A phenylalanine set close to acidic side chains marked the site on the target, the Tir chaperone protein CesT from Variovorax. Proteins of this family are known for escorting secreted bacterial effectors. The binder was an 88-residue minibinder. All structures and binding effects described here were computed, not measured, and would need experiments to confirm them.

Target sequence: MNQLQFNDICETTARALHVEPLQQDRRYSLSIDEVEVLMDFEDAEDSNALFFYIDLGDTDSHERAEVCEQLLQLNLRTHGTLRGAYAFDGGSSRAIFCGELRDGEALDGDFVAEMLRYHIDETKTAREVIGLRSSEGPGVLLASVLA

Starting binder sequence: SSLSDAEALLRIFEIAKKYNFDEEKVFKAVLADPELIALLEKYSGGRSLRKGFRRIFKWLVYMPDPIEREKDPEKILDKIVRALKAMQ

Computed backbone of the complex, before any changes:
């Protein structure tokens, strides 16, 4: 996937979700019902991979071993129902869901919007248990923490 | 009587497995089943049956590992219902 194809997908996705996208360098940031999402892609000629990262919140108020255990348990419980994995970013102390969509010739912005909505809904409990509720609208720009 | 959306989508998934996710073969087989056409029309957005089918088929492609390896009918149905919710 190249930058132009990725830009078109992200702009169409944002339009389908009725949100204003923020492009910084090669990546796109979306805020969907106060849930922060970062979009990226694999810049390779024969690649059709799109990545998305859903912010699950700050974990600084929790014991790190307990957070990591919970994320591992979530990965086991949701194995095969989500297109990605729960992760912990040690640099920012944020919990993140790391998603991946392949076969870019089948991808379009309307479908990507559906997949983002699906994964935001399916990760809601994790956000509520691990971090801040999405209704509080934390203003975290994932591009600034996932560099 | 008519199929529920979940029953129809599950049948389309079984057809997709039978034809190894070959989009044209799956579409042709689905069109041959009148009970499945209603689902295609519902998800076409007022457009062609191919548009409705392609929307459904993209979802089946992006869920093949979870659904293909599930042997528990209740878990398969749960995944199908979640996909339908996302397509609303």
């Amino acid at each position: 996937m190249n930058q132009l194809q990725f830009n078109d997908i992200c702009e169409t996705t944002a339009r389908a979700l009725h949100v204003e996208p923020l492009q910084q360098d090669r990546r796109y940031s979306l805020s969907i019902d106060e849930v922060e999402v970062l979009m990226d892609f694999e810049d390779a000629e024969d690649s059709n991979a799109l990545f998305f990262y859903i912010d699950l919140g700050d974990t600084d108020s929790h014991e790190r071993a307990e957070v990591c255990e919970q994320l591992l348990q979530l990965n086991l419980r949701t194995h095969g129902t989500l297109r990605g994995a729960y992760a912990f970013d040690g640099g920012s102390s944020r919990a993140i869901f790391c998603g991946e969509l392949r076969d870019g010739e089948a991808l379009d912005g309307d479908f990507v919007a559906e997949m983002l909505r699906y994964h935001i809904d399916e990760t809601k409990t994790a956000r509520e248990v691990i971090g801040l509720r999405s209704s509080e609208g934390p203003g975290v720009l994932l591009a600034s923490v996932l560099a | 009587s008519s199929l529920s959306d979940a029953e129809a989508l599950l049948r389309i998934f079984e057809i997709a497995k039978k034809y190894n996710f070959d989009e044209e073969k799956v579409f042709k087989a689905v069109l041959a089943d009148p009970e499945l056409i209603a689902l295609l029309e519902k998800y076409s957005g007022g457009r062609s049956l191919r548009k409705g089918f392609r929307r459904i088929f993209k979802w089946l492609v992006y869920m093949p590992d979870p659904i293909e390896r599930e042997k528990d009918p209740e878990k398969i149905l749960d995944k199908i219902v979640r996909a339908l919710k996302a397509m609303q």

That phenylalanine was the target's Phe111, with Asp108, Glu114 and Glu122 among the nearby acids. Binder helix 4 supplied most of the starting contacts. Arg55 formed a salt bridge with target Glu114; Lys58 paired with Asp108, hydrogen-bonded to the backbone of Ala106 and packed on Ala106 and Phe111. Trp59 packed on Phe111, Glu114, Met115 and Tyr118 and hydrogen-bonded to Glu114. Tyr62 packed on Arg102 and Phe111, its side chain hydrogen-bonded to the backbone of Arg102 and Asp103, and its own backbone bonded to Arg83. On binder helix 6, Arg82 paired with Glu122 and packed on it and Tyr118, which Ala86 also touched. This was the first working design.

## Mutant 1: Lys58Ala, Lys79Ile

With Lys58Ala on helix 4 and Lys79Ile on helix 6, computed binding went down, and the working design stayed unchanged. Binder Lys58 had held target Asp108 and covered Ala106 and Phe111, while Lys79 had only grazed Thr81. The mutant's pose was too uncertain to show new contacts. Alanine's short, uncharged side chain could not have kept the salt bridge, a likely part of the loss.

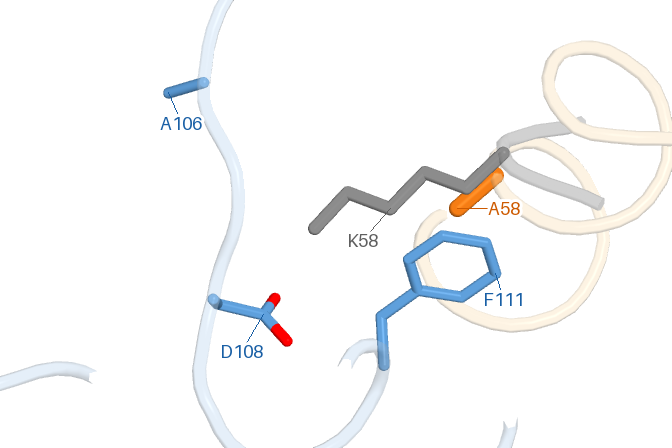
Lys58Ala in close-up, with the old side chain in gray, the new one in orange and target residues Ala106, Asp108 and Phe111 in blue. The close-ups each come from a single predicted structure, whose polar contacts are dashed; a bond that most other predictions lack is treated as absent in the text.

## Mutant 2: Arg55Asp, Pro66Ile

Arg55Asp on helix 4 and Pro66Ile on helix 5 also sent computed binding down; neither was kept. Binder Arg55 had paired with target Glu114, whereas Pro66 had made no steady contact. No reliable pose emerged for the pair. Aspartate would have set a negative charge against Glu114, probably turning attraction into repulsion.

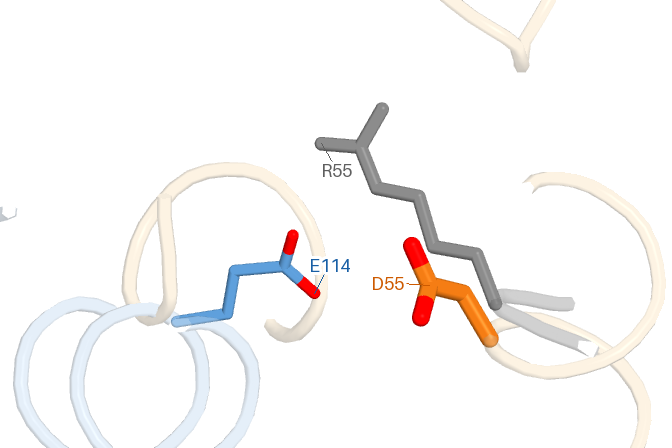
Arg55Asp near target residue Glu114, with the variant laid onto the earlier design's pose.

## Mutant 3: Tyr62Val, Arg82Glu

Computed binding went down again when Tyr62Val on helix 4 was joined by Arg82Glu on helix 6, so the working design stood. Before the change, Tyr62 had packed on target Arg102 and Phe111 and bonded to the loop backbone, and Arg82 had paired with Glu122. The replacements' contacts could not be read with confidence. Valine has neither the ring nor the hydroxyl of tyrosine, which may have contributed, but the two effects were not separated.

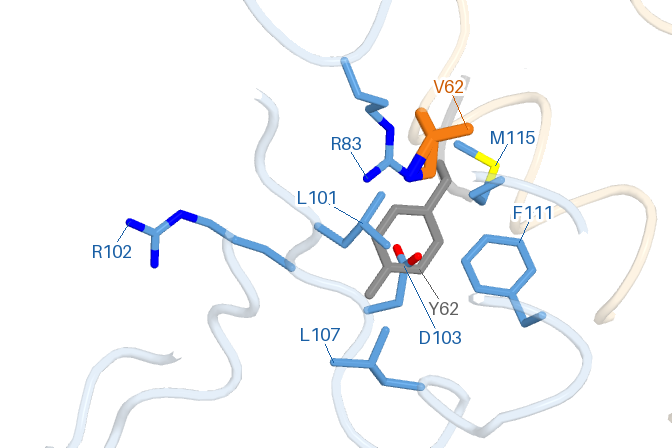
Tyr62Val with target residues Arg83, Leu101, Arg102, Asp103, Leu107, Phe111 and Met115.

## Mutant 4: Tyr62His, Met63Pro

Tyr62His, paired with Met63Pro in the following loop, took computed binding down and was set aside. It put at risk the same Tyr62 contacts with target Arg83, Arg102, Asp103 and Phe111; Met63 had made only slight contact with Arg83 and Tyr118. The model gave no trustworthy arrangement for either new residue. Histidine is smaller and more polar than tyrosine, so it was probably a poorer cover for Phe111.

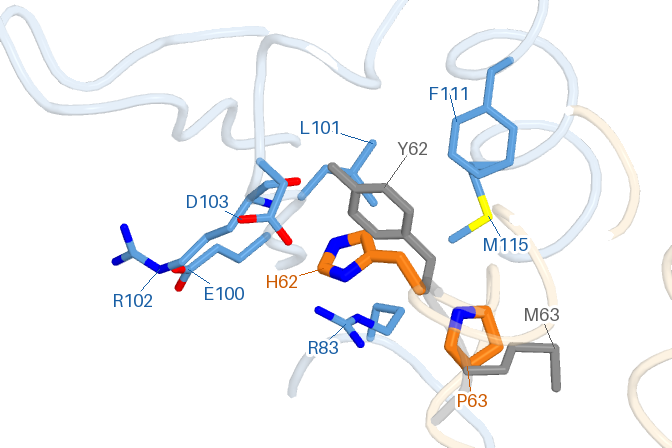
Tyr62His and Met63Pro with target residues Arg83, Glu100, Leu101, Arg102, Asp103, Phe111 and Met115, the variant laid onto the earlier design's pose.

## Mutant 5: Lys79Ile

Lys79Ile, on its own this time, made computed binding go up and became the new working design. Lys79 had made a marginal contact with target Thr81; Ile79 packed against it properly, and binder Glu68 gained packing on Gly80. An uncharged, greasy side chain plausibly suited Thr81 better than lysine did. The result also pointed to Lys58Ala as the source of the loss in mutant 1.

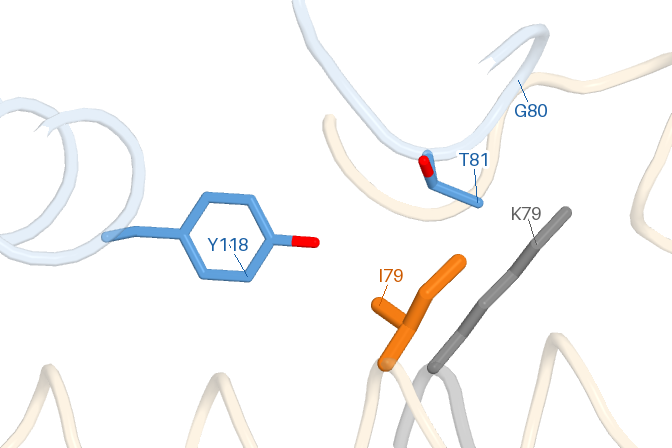
Lys79Ile with target residues Gly80, Thr81 and Tyr118.

## Mutant 6: Lys58Arg, Tyr62His

Two helix 4 mutations, Lys58Arg and Tyr62His, brought computed binding down, leaving the working design as it was. Lys58 had paired with target Asp108 and packed on Phe111. Tyr62 had packed on Leu101, Arg102, Asp103 and Phe111, with hydrogen bonds to the loop. The new contacts were unresolved. Since arginine kept the positive charge, the loss of tyrosine's larger ring may have mattered more, though the pair cannot settle it.

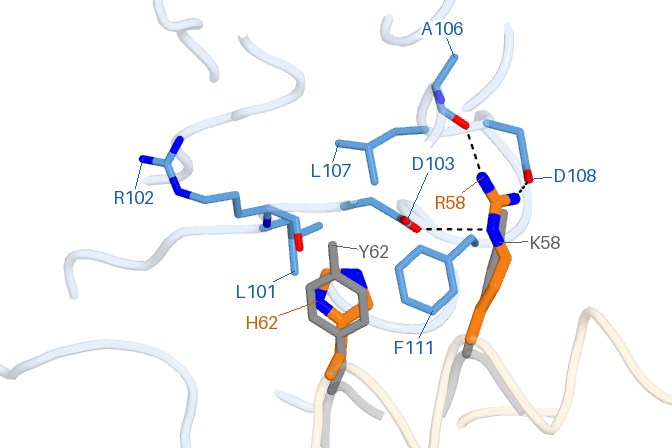
Tyr62His and Lys58Arg with target residues Leu101, Arg102, Asp103, Ala106, Leu107, Asp108 and Phe111.

## Mutant 7: Ser2Pro, Ala83Ile

Ser2Pro on helix 1 and Ala83Ile on helix 6 were followed by a rise: computed binding went up, and both were carried forward. Position 2 made no steady target contact before or after, and position 83 stayed at the edge of target Tyr118. Elsewhere, Tyr62 gained a hydrogen bond to the backbone of Glu100, and Pro66 packed on Gly80 and Thr81, while Glu68 and Ile79 lost their packing there. These contacts did not show which mutation helped.

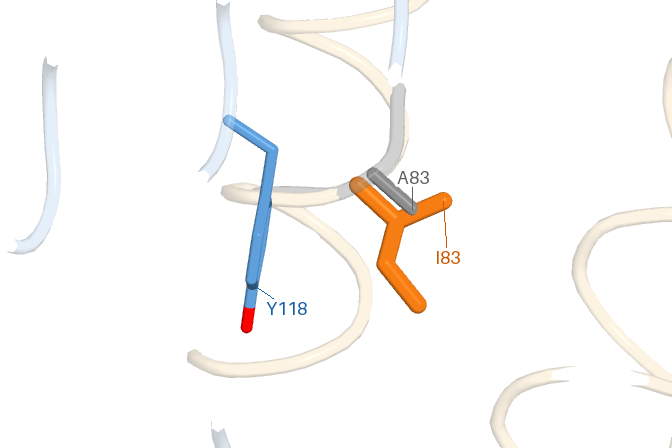
Ala83Ile with target residue Tyr118.

## Mutant 8: Tyr62Glu, Arg82Lys

Combining Tyr62Glu with Arg82Lys sent computed binding far down, and the working design was retained. Tyr62 had packed on target Arg83, Leu101, Phe111 and Met115 and hydrogen-bonded to the backbone of Glu100, Leu101 and Arg102; Arg82 had paired with Glu122. No dependable pose was found. A charged glutamate was probably a poor match for the hydrophobic Leu101, Phe111 and Met115.

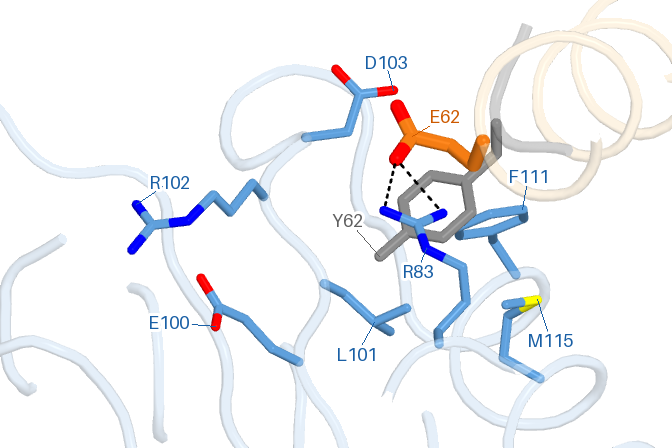
Tyr62Glu with target residues Arg83, Glu100, Leu101, Arg102, Asp103, Phe111 and Met115.

## Mutant 9: Val26Thr, Phe27Arg

The helix 2 mutations Val26Thr and Phe27Arg lay away from the target, yet computed binding went down and they were dropped. Neither position made steady target contact before or after. Ile79 regained packing on target Thr81, but Tyr62 lost its bond to the backbone of Glu100, Ala86 lost a backbone bond to Arg117, and Met87 no longer packed on Glu114. Why helix 2 affected these contacts was not clear.

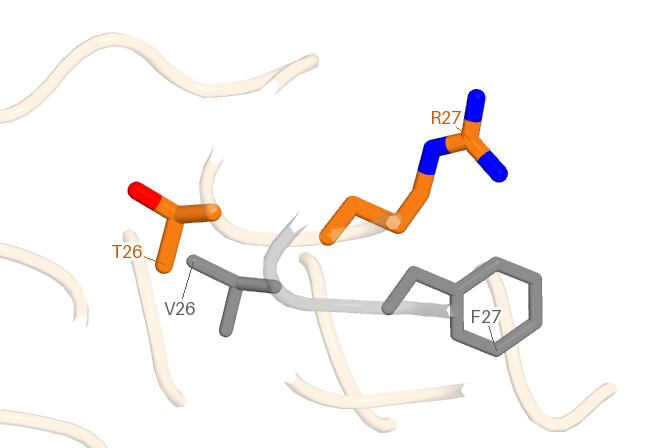
Val26Thr and Phe27Arg, with no target residue close enough to be drawn.

## Mutant 10: Ile56Leu, Pro66Lys

Ile56Leu on helix 4 and Pro66Lys on helix 5 made computed binding go up, giving a new working design. Position 56 made no steady target contact in either form. Lys66 kept the packing on target Gly80 and Thr81 and added a backbone-to-backbone hydrogen bond with Gly80; Asp65 gained one too. Pro64 packed on Thr81 and Ile83 on Tyr118, while Tyr62 lost its contacts with Glu100 and Met115, and Met63 lost Tyr118. The extra loop contacts may have helped, but the two mutations came together.

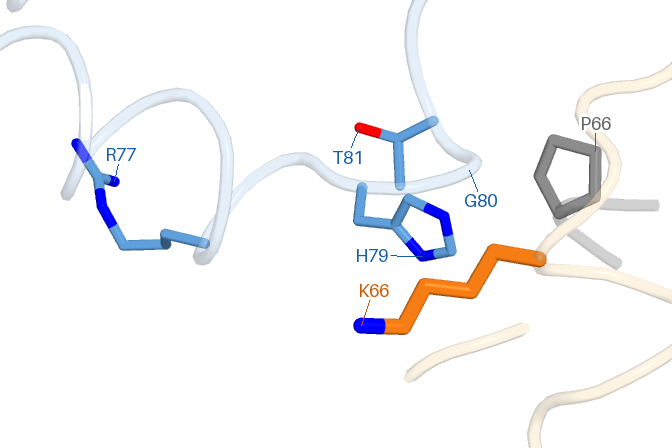
Pro66Lys with target residues Arg77, His79, Gly80 and Thr81.

## Mutant 11: Lys66Arg, Met87Ala

For Lys66Arg with Met87Ala, near the end of helix 6, computed binding went far down; the working design did not change. Lys66 had held target Gly80 and Thr81, and Met87 had packed on Glu114. The new arrangement could not be trusted. Arginine preserved the charge, so the shorter side chain at 87 was a possible cause, but neither mutation was isolated.

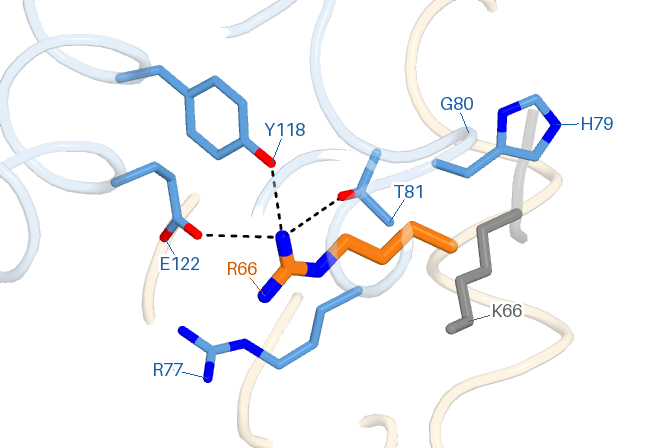
Lys66Arg with target residues Arg77, His79, Gly80, Thr81, Tyr118 and Glu122.

## Mutant 12: Glu74Ala

Glu74Ala, a single mutation on helix 6, drove computed binding far down and was not adopted. Residue 74 made no steady target contact in either form. The one contact lost was the salt bridge between binder Lys58 and target Asp108. That loss fits the direction of the result, but how position 74 influenced it was not evident.

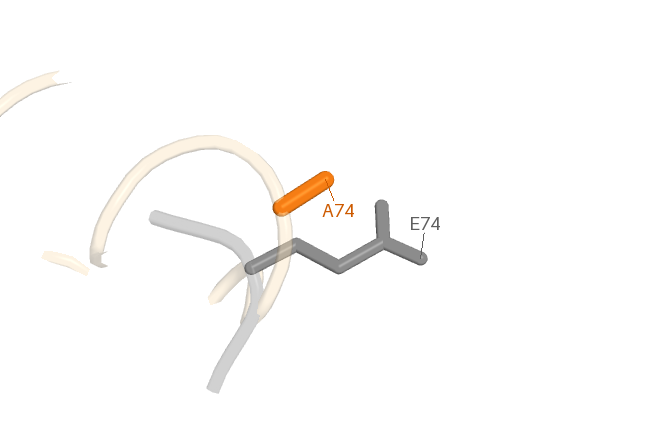
Glu74Ala, with no target residue close enough to be drawn.

## Mutant 13: Tyr62Phe, Arg82Gln

Tyr62Phe and Arg82Gln together caused computed binding to go far down, so neither was kept. Tyr62 had packed on target Arg83, Leu101, Asp103, Leu107 and Phe111 and hydrogen-bonded to the backbone of Asp103. Arg82 had paired with Glu122. The mutant's contacts remained undefined. Phenylalanine kept the ring but lost the hydroxyl, and glutamine lost the positive charge; either could have contributed.

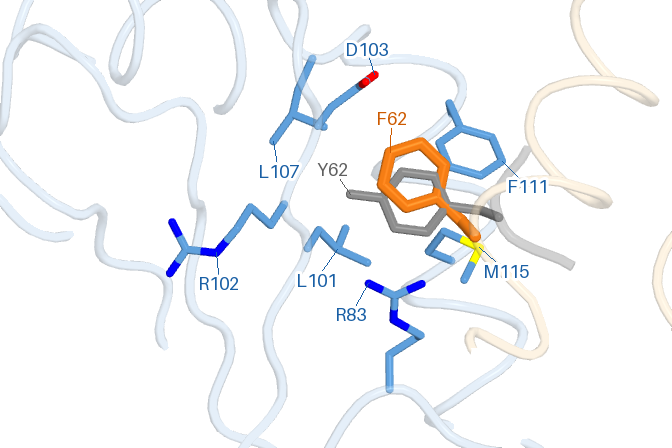
Tyr62Phe with target residues Arg83, Leu101, Arg102, Asp103, Leu107, Phe111 and Met115.

## Mutant 14: Arg47Tyr, Leu60Ala

Arg47Tyr in a loop and Leu60Ala on helix 4 saw computed binding go up, and the pair entered the working design. Arg47 had made marginal contact with target Asp110, which Tyr47 gave up; position 60 had no steady contact in either form. Tyr62 gained packing on Arg102 and Ala106, while Ala86 lost its backbone bond to Arg117. The fuller Tyr62 contact may have helped, but its link to either mutation was unproven.

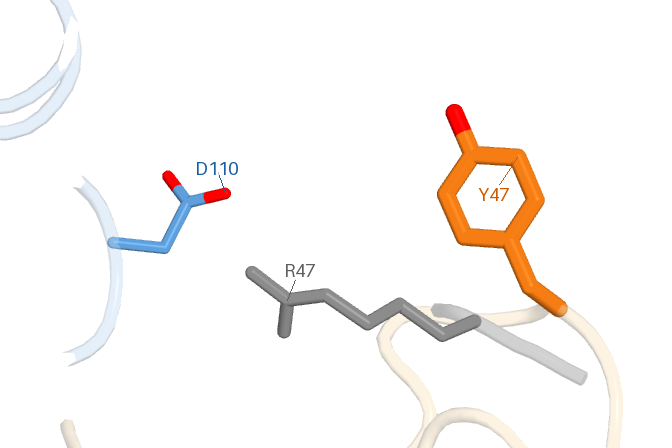
Arg47Tyr with target residue Asp110.

## Mutant 15: Lys66Glu, Ala86Met

Once Lys66Glu and Ala86Met were introduced, computed binding went far down, and the working design was left alone. Glu66 kept its backbone bond with target Gly80 and packing on Thr81, and gained a hydrogen bond to Tyr118. Met86 still packed on Arg117 and Tyr118. However, Tyr62 lost its bond to the backbone of Asp103 and its packing on Ala106 and Leu107, despite gaining Met115. Binder Glu23 also came near target Glu105, where like charges may have added strain.

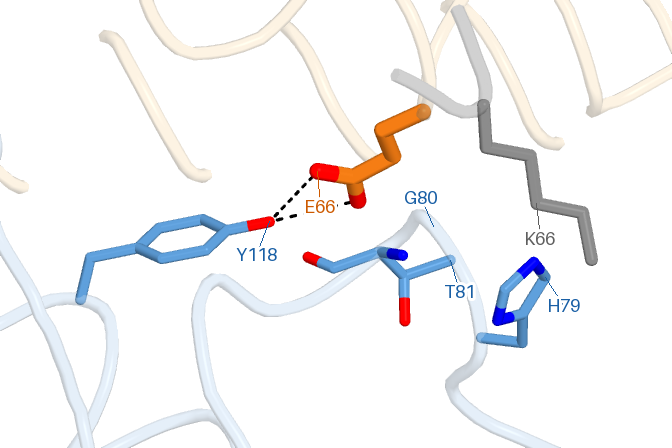
Lys66Glu with target residues His79, Gly80, Thr81 and Tyr118.

## Mutant 16: Lys66Pro

Lys66Pro, which restored the starting residue, left computed binding about level, and the working design was kept. Position 66 lost its contacts with target Gly80 and Thr81, as did neighbouring Asp65 and Pro64. In partial exchange, Met63 packed on Thr81 and Arg83, and Tyr62 gained a hydrogen bond to Asp103 while losing Ala106. Those gains may have offset the losses.

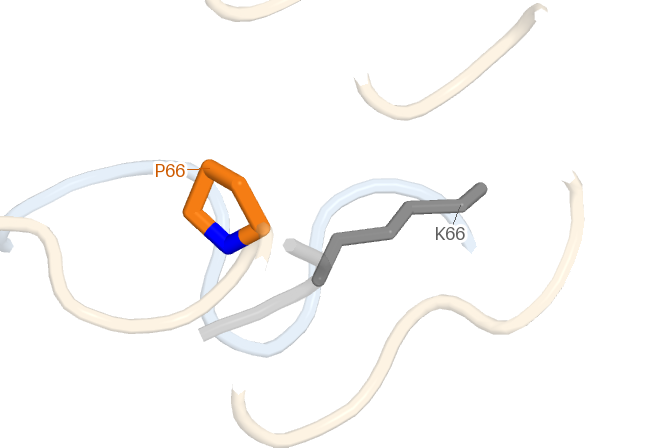
Lys66Pro, with the old binder laid onto the new pose and no target residue close enough to be drawn.

## Mutant 17: Arg69Ala

Arg69Ala on helix 5 pushed computed binding far down and was rejected. Arg69 had made only a slight contact with target His79, which alanine lost. The binder's pose shifted, and Tyr62 lost its hydrogen bond to the backbone of Asp103 and its packing on Ala106 and Leu107. The small direct contact alone did not explain so large a fall.

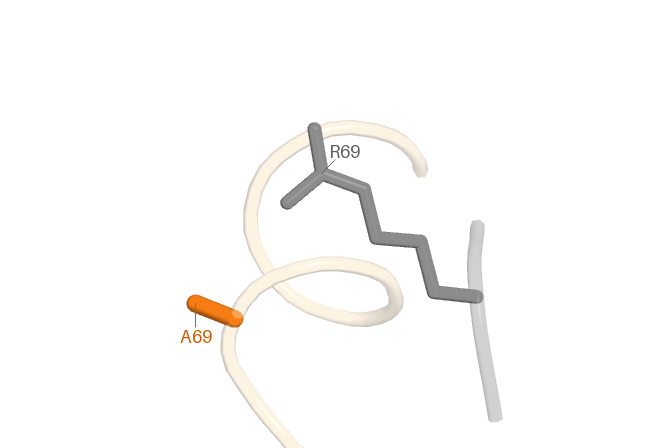
Arg69Ala, with the old binder laid onto the new pose and no target residue close enough to be drawn.

## Mutant 18: Trp59His, Tyr62Phe

Changing both helix 4 aromatics, through Trp59His and Tyr62Phe, took computed binding far down; the working design held. Trp59 had packed on target Phe111, Glu114, Met115 and Tyr118 and hydrogen-bonded to Glu114. Tyr62 had covered Phe111 and the loop. No firm pose replaced them. Histidine's smaller, more polar ring was probably a weaker match for that hydrophobic surface, although the mutations were not separated.

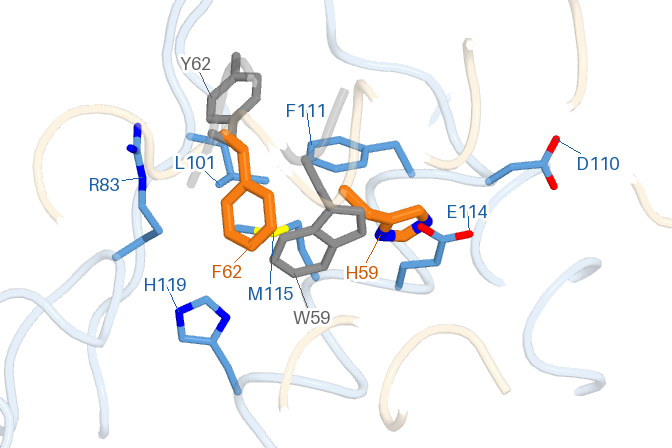
Tyr62Phe and Trp59His with target residues Arg83, Leu101, Asp110, Phe111, Glu114, Met115 and His119, the variant laid onto the earlier design's pose.

## Mutant 19: Lys66Pro, Ile76Val

Lys66Pro with Ile76Val on helix 6 produced little change: computed binding stayed about level, and the working design was retained. Pro66 still packed on target Gly80 and Thr81 but lost the backbone bond with Gly80. Ile76 and Val76 made no steady contact. Met63 gained packing on Tyr118, while Tyr62 lost packing on Arg102 and Ala106 and its bond to the Arg102 backbone. The mixed contacts fit a small net effect.

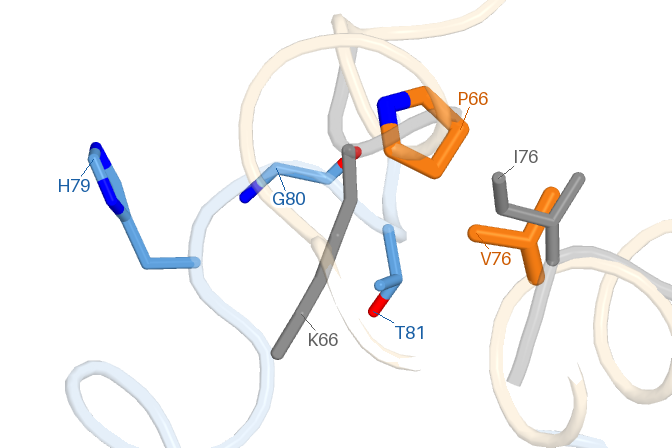
Lys66Pro and Ile76Val with target residues His79, Gly80 and Thr81.

## Final design and lessons

The best design overall was the one set by mutant 14, with computed binding far above the start. It carried Ser2Pro, Arg47Tyr, Ile56Leu, Leu60Ala, Pro66Lys, Lys79Ile and Ala83Ile.

Final binder sequence: SPLSDAEALLRIFEIAKKYNFDEEKVFKAVLADPELIALLEKYSGGYSLRKGFRRLFKWAVYMPDKIEREKDPEKILDIIVRILKAMQ

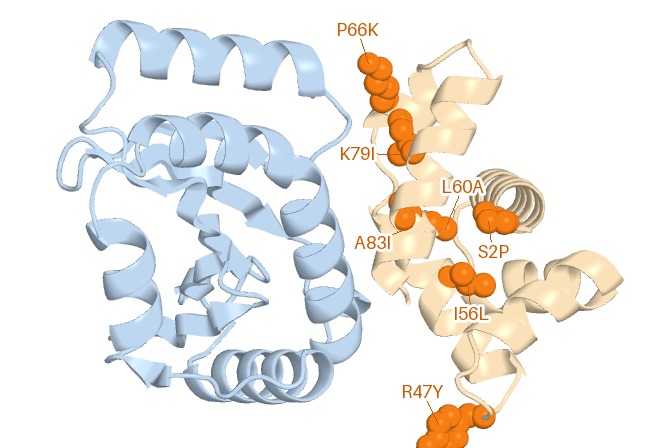
The whole final complex, with the target in pale blue, the binder in pale orange and the side chains that differ from the start as orange spheres.

The predictions favored a binder that covers target Phe111 with aromatic side chains and meets the surrounding acids with positive charge. Tyr62 was central: valine, histidine, glutamate and phenylalanine all accompanied losses. Its ring and hydroxyl both appear useful, though every replacement came with another mutation. Trp59 suited the surface formed by Phe111, Met115 and Tyr118, but was tested only alongside Tyr62Phe.

Positive side chains were favored at 55, 58 and 82, opposite target Glu114, Asp108 and Glu122. The case was clearest against alanine at 58; the evidence at 55 and 82 came from paired mutations. Acidic replacements at 55 and 82 were best avoided.

Near Gly80 and Thr81, isoleucine at 79 was the one gain credited to a single mutation. Position 66 tolerated either lysine or proline, so its extra loop contacts did not seem essential; the losses with arginine and glutamate remained tied to their partners. Finally, the predictions favored keeping Glu74 and Arg69, even though neither made a strong target contact. Positions outside the main interface still deserved caution.